# Side-chain changes in a minibinder against a DUF3006 family protein

Target, a DUF3006 family protein from Planococcaceae: MRDTMTKYTIDRMEDGYYVLLDREDEEQEWLLPVTAVIGDVEEGDIVSVTVCETEENRTYELTRHEEERKAQEDYVRQLLEKLQKKNKKDV

Starting minibinder, 89 residues: MSRIEKFFENEKVRKFLEKYGSKEAEEVLRAYLRQIGAYSLAEVILENEDDIEEYLKELLKDAFAYYAKKGRSTEKVAEARDNFLEKLQ

Here is the predicted structure of the unmutated complex.
């Protein structure tokens, strides 16, 4: 059994919260207070969430799936090139 | 507001969806853009006003194909796709 942790997309930051969308069920939003998040993330990042709880606080460690995000960005770049080639005959 | 949310508020995008789309098509396209992480692509499409309709046609075709591949194409979604394709002819 390989890595089966739930993955989320960072969709936006709204009113002091990151809004995470479950990649397998986009209707499921998870709002994480920015002040409780550990990790540098941006809109579009694919992350896993580790919940760290103490007696006083709950924090969320976000781990980016960099290879997966890069594959997405490559896919999107190819899509854009396809669209532009159609209009410009550019190789 | 995210770049994808801004995309769907653009007047030319709204006109495209009125002419070729539907509520279901809009939902499919939004979910597709989020799933592939196309936040920067949304901005690029809006910057190319003269080509925006052609970009949107191809993008919506890709979105419907994505849903069909995942086995998430409901009867309403399939009908929306067929109506869209008919309008392209």

The target site had two parts. Strands and loops presented charged residues, including D11, R12, E26 and E43, while a helical stretch offered hydrophobic Y75, V76, L79, L80 and L83 beside polar K82, K86 and N87.

All structures were computed, so every binding effect is a prediction and not a measurement. Each trial changed the incumbent, meaning the best binder up to that point.

## 1. A31->P/Y32->N/R34->K/E58->K

Binder A31 grazed target E26, Y32 hydrogen-bonded to target Y75, and R34 and E58 formed salt bridges with target D11 and K86, respectively. Basically, these changes pushed predicted binding sharply downward, and they were dropped. No reliable pose emerged. Proline may have disrupted binder helix 3, but its effect was not isolated.

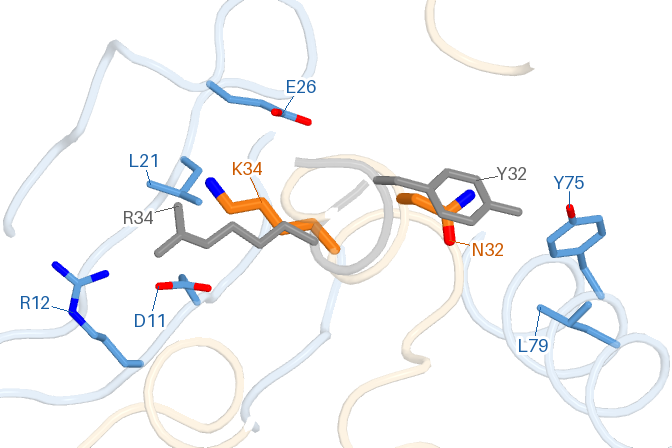
R34->K and Y32->N, overlaid on the earlier pose near target D11 and Y75, with old side chains gray, new ones orange and target residues blue. Here and below, any dashes link polar atoms that lie close in one sampled model; the text counts only contacts that most of the models share.

## 2. I36->Y

I36, in binder helix 3, rested against target Y75 and V76. The binder with I36->Y was expected to bind far less avidly than the incumbent, so isoleucine stayed. The variant could not be placed with confidence. The larger aromatic ring probably did not fit against the target helix.

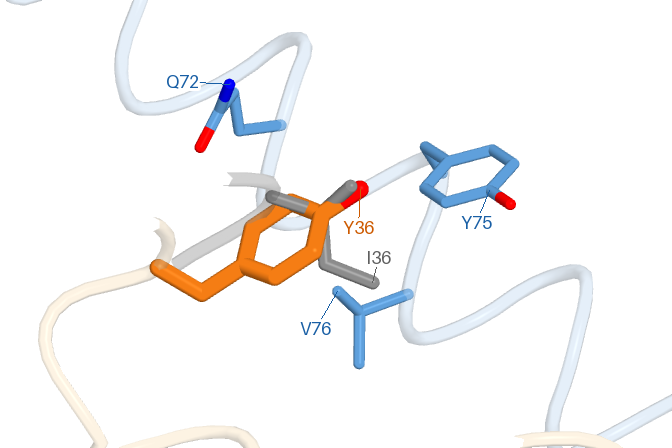
I36->Y beside target Q72, Y75 and V76.

## 3. L41->S

L41, in binder helix 4, lay against target V76, L79 and L80. Against the incumbent, L41->S likely lost on predicted binding, and leucine was retained. Serine only brushed target V76 and L80, and hydrogen bonds to target R23, R69 and Y75 disappeared. Despite new contacts elsewhere, a small polar residue presumably covered this hydrophobic patch poorly.

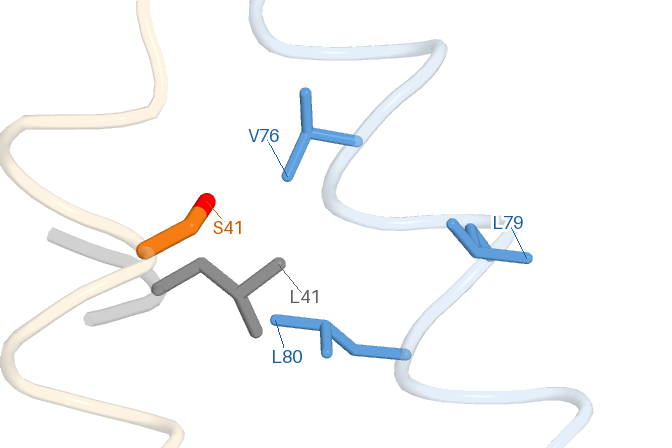
L41->S facing target V76, L79 and L80.

## 4. D51->N

Binder loop residue D51 made marginal contact with target N87. The D51->N variant was set against the incumbent, and its computed binding was found to be superior, so it took over. Asparagine settled against target N87. Removing the charge may have eased that approach, since an amide sheds water more readily than a carboxylate.

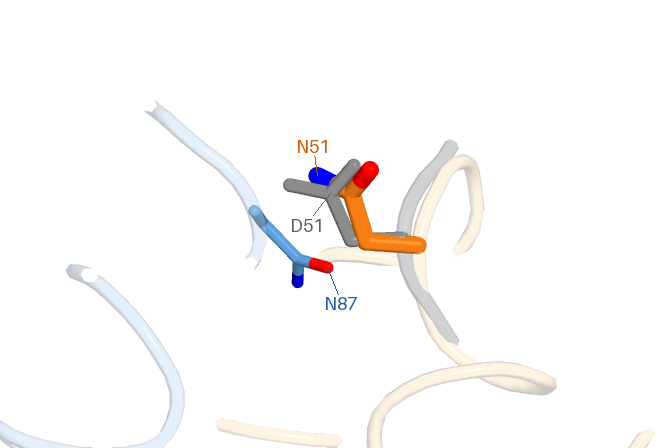
D51->N next to target N87.

## 5. R3->L/E5->L/Y39->L

In binder helix 1, R3 and E5 formed salt bridges with target E43 and R12, respectively. Binder loop residue Y39 hydrogen-bonded to target D11. Basically, the leucines drove modeled binding steeply downward and were discarded. No dependable pose was obtained, though leucine could supply none of those polar interactions, a plausible cause.

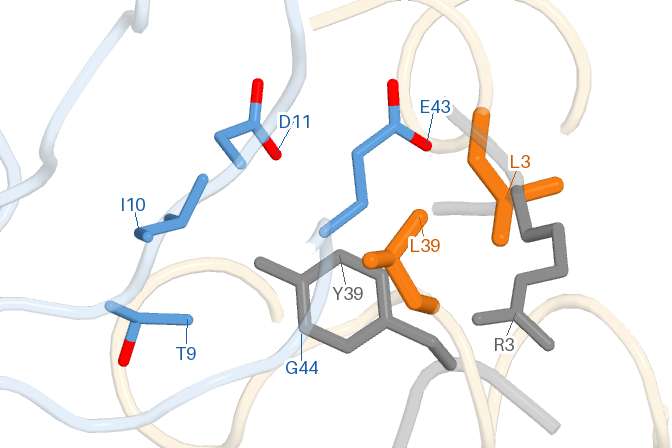
Y39->L and R3->L near target T9, D11, E43 and G44.

## 6. S2->R/A42->V/E54->N

Binder S2 skimmed target D11, R12 and E43, A42 had no lasting target contact, and E54 grazed target N87. The binder with these changes was predicted to bind more avidly than the incumbent and replaced it.

R2 hydrogen-bonded through its backbone to target E43, while V42 and N54 made little or no contact. Binder M1 gained packing and a backbone-to-backbone hydrogen bond with target M13, although binder E5 lost its salt bridge. A better-seated N-terminus may explain the gain, but no single change could be credited.

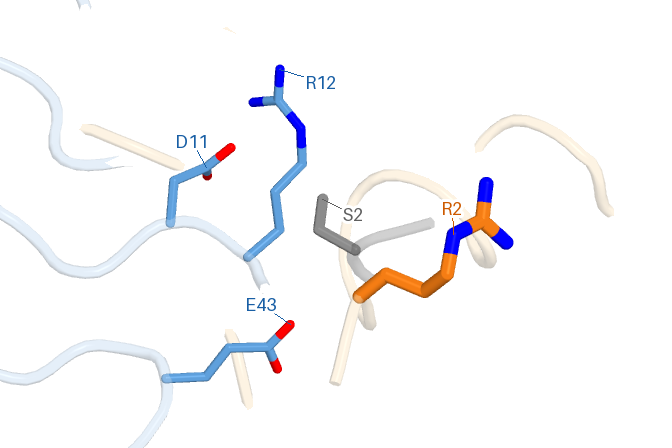
S2->R beside target D11, R12 and E43.

## 7. A31->S/E58->D/D62->E/E79->K

Binder A31 lightly touched target E26. In binder helix 5, E58 and D62 paired with target K86 and K82, respectively, while E79 in helix 6 had no steady target partner. Against the incumbent, this set likely won on computed binding, and it was carried forward.

S31 hydrogen-bonded to target E26, and D58 to target N87. The longer E62 kept the salt bridge and added packing against target L79 and K82, while K79 stayed out of contact. Together these additions probably outweighed the losses, which included binder N51's packing against target N87.

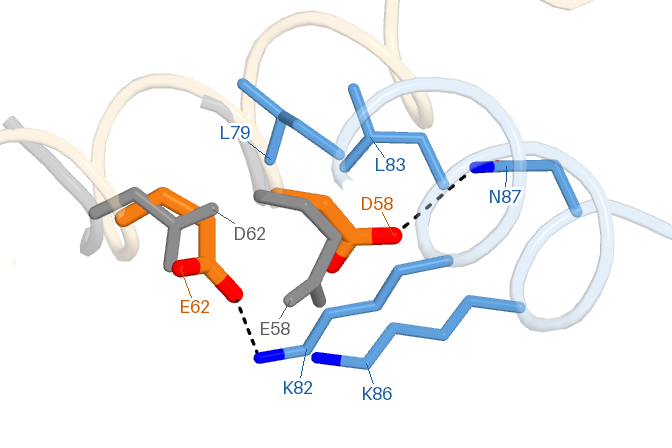
D62->E and E58->D along target L79, K82, L83, K86 and N87.

## 8. S31->N/Q35->E/G37->D/N54->T

Binder S31 hydrogen-bonded to target E26, Q35 made backbone hydrogen bonds to target R23 and Q72, and G37 did likewise to target R69. N54 brushed target N87. Set against the incumbent, the variant was far inferior in predicted binding and was rejected.

N31 lost the hydrogen bond, and E35 sat near the similarly charged target E26. Repulsion and lost backbone bonds plausibly outweighed T54's packing against target N87.

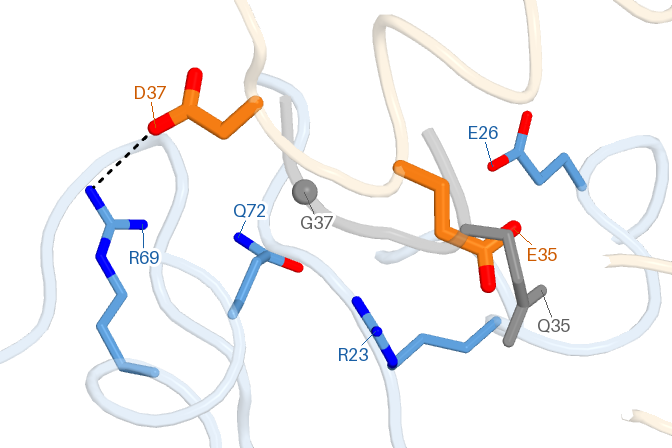
Q35->E and G37->D among target R23, E26, R69 and Q72.

## 9. Y39->K

Binder Y39 nestled among target T9, D11, E43 and G44, hydrogen-bonding to D11. Basically, Y39->K sent predicted binding far downward, and tyrosine stayed. Lysine formed a salt bridge with target E43, but binder M1 lost its hold on target M13 and Y18. A complementary charge apparently could not replace the ring and its hydroxyl.

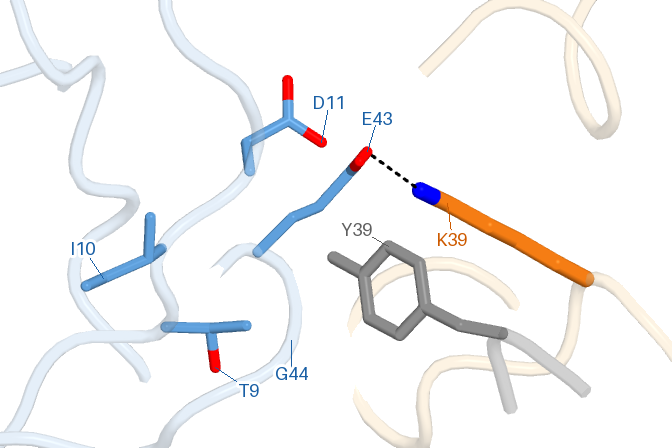
Y39->K with target T9, D11, E43 and G44.

## 10. R2->K/S31->T/R34->E/A38->G

Binder R2 and S31 hydrogen-bonded to target E43 and E26, respectively. R34 paired with target D11 and leaned on target L21, while A38 grazed target V76. The altered binder was expected to bind much less avidly than the incumbent and was dropped.

E34 lost the salt bridge and lay against acidic target E26, and T31 made no stable contact. The charge reversal was a plausible cause, though it was not tested alone.

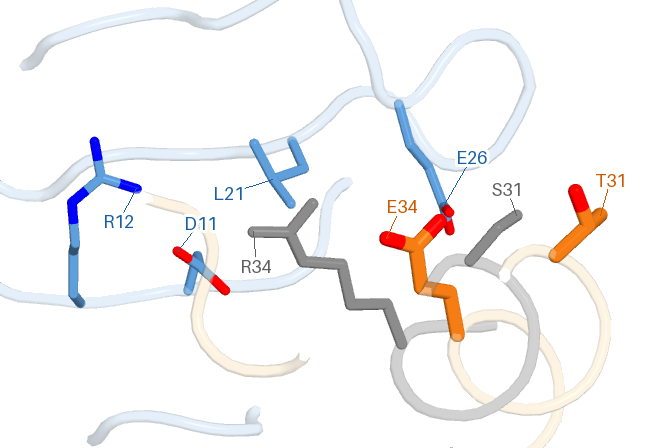
R34->E and S31->T near target D11, R12, L21 and E26.

## 11. Y39->L

Binder Y39 lay against target T9, E43 and G44 and hydrogen-bonded to target D11. Against the incumbent, Y39->L likely lost heavily on modeled binding, and it was not kept. Leucine only grazed target E43, suggesting that hydrophobicity without tyrosine's reach and hydroxyl was insufficient.

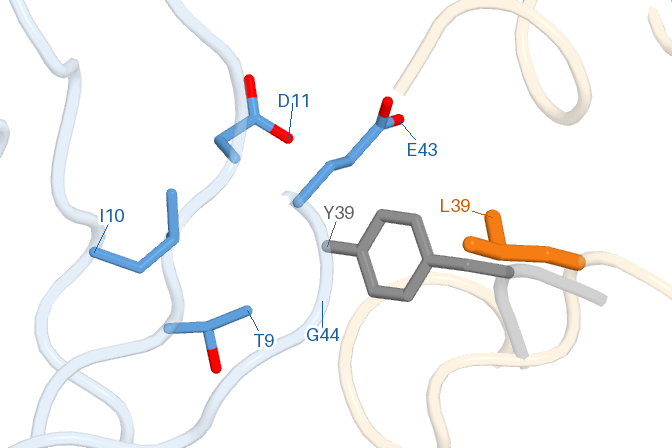
Y39->L beside target T9, D11, E43 and G44.

## 12. I36->V/L41->K/V44->L/E62->P

Binder I36, L41 and V44 together covered target Y75, V76 and L80, and E62 paired with target K82. Compared with the incumbent, the variant was found far inferior in computed binding and was set aside.

V36 and K41 kept their predecessors' packing partners, but L44 and P62 had no steady target contact. A charge on the hydrophobic patch and a proline in helix 5 may both have contributed.

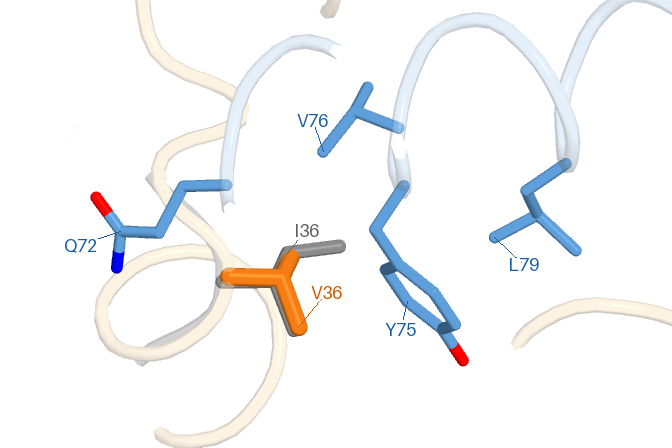
I36->V against target Q72, Y75, V76 and L79.

## 13. E5->K/S31->T/Y55->F/D58->H

Binder E5 sat near acidic target D11, and Y55 rested on target L83, Q84 and N87. S31 and D58 hydrogen-bonded to target E26 and N87, respectively. Basically, the combination pushed expected binding downward, and the incumbent stood.

K5 gained a salt bridge with target E14 but approached positive target R12, and F55 preserved tyrosine's packing. T31 and H58 lacked the earlier hydrogen bonds, which may account for the decline.

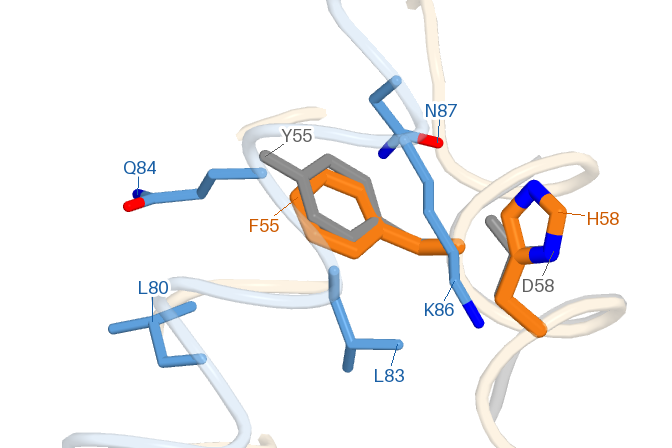
Y55->F and D58->H near target L83, Q84, K86 and N87.

## 14. S31->N/G37->E/D58->S

Binder S31, the G37 backbone and D58 hydrogen-bonded to target E26, R69 and N87, respectively. The binder with these changes was predicted to bind far less avidly than the incumbent and was rejected.

Those bonds vanished, and E37 lay against target T9 and G44, close to acidic D11. This loop may need glycine's small size and flexibility, though position 37 was never changed alone.

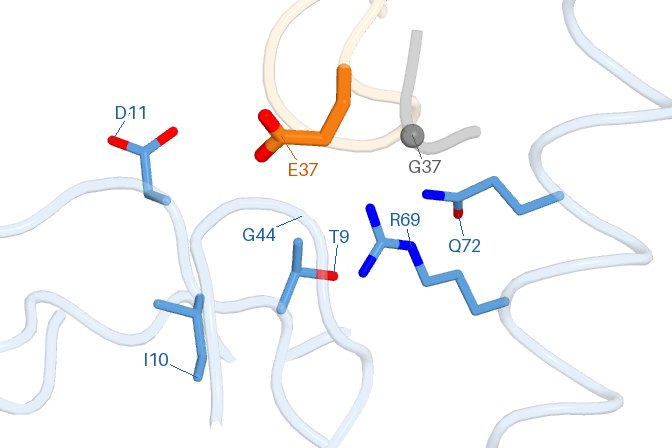
G37->E among target T9, D11, G44 and R69.

## 15. S31->G/Y32->Q/R34->E

In binder helix 3, S31 and Y32 hydrogen-bonded to target E26 and Y75, respectively, and R34 paired with target D11. Against the incumbent, this set likely lost by a wide margin on predicted binding, and it was discarded. The pose was too uncertain for contacts to explain why, although charge reversal near target D11 was again a suspect.

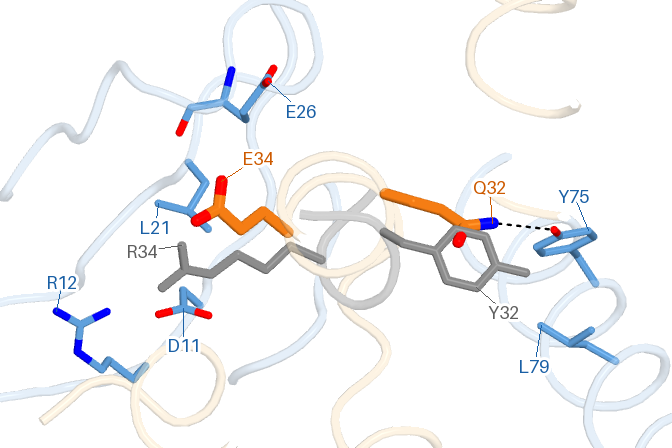
R34->E and Y32->Q near target D11, L21, Y75 and L79.

## 16. Y39->N

Binder Y39 linked its loop to target T9, D11, E43 and G44. The Y39->N variant was set against the incumbent, and its modeled binding was found to be far inferior, so tyrosine remained. Asparagine made no persistent target contact. Though capable of hydrogen bonding, it was probably too short to stand in for the ring.

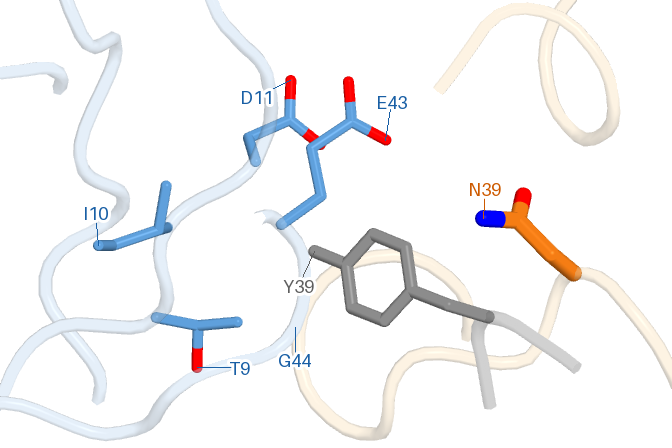
Y39->N with target T9, D11, E43 and G44.

## Final design and what the target wants

The best design came from trial 7 and was predicted to bind far better than the start. It carried S2->R/A31->S/A42->V/D51->N/E54->N/E58->D/D62->E/E79->K.

Final sequence: MRRIEKFFENEKVRKFLEKYGSKEAEEVLRSYLRQIGAYSLVEVILENEDNIENYLKDLLKEAFAYYAKKGRSTEKVAKARDNFLEKLQ

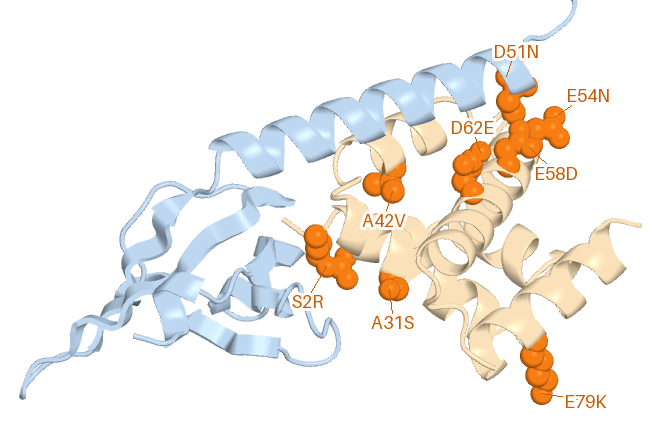
The final complex, with the target pale blue, the binder pale orange and side chains that differ from the start as orange spheres.

On the target's strands and loops, the predictions favored tyrosine at binder position 39, combining broad packing with a hydrogen bond to target D11. Combined changes also pointed to binder R34 pairing with target D11, a small hydroxyl at binder 31 for target E26, and an N-terminus seated against target M13 and E43.

Along the target helix, they favored aliphatic I36 and L41 in the binder, with Y32, V44 and Y55 adding packing in the models. At the polar edge they preferred neutral N51 and, as part of a group, D58 for target N87 and E62 for target K82.

The predictions disfavored lysine, leucine or asparagine at binder 39, bulky tyrosine at 36 and serine at 41. On the weaker evidence of combined changes, they also argued against acidic residues at binder 34, 35 or 37 and prolines in the contacting helices.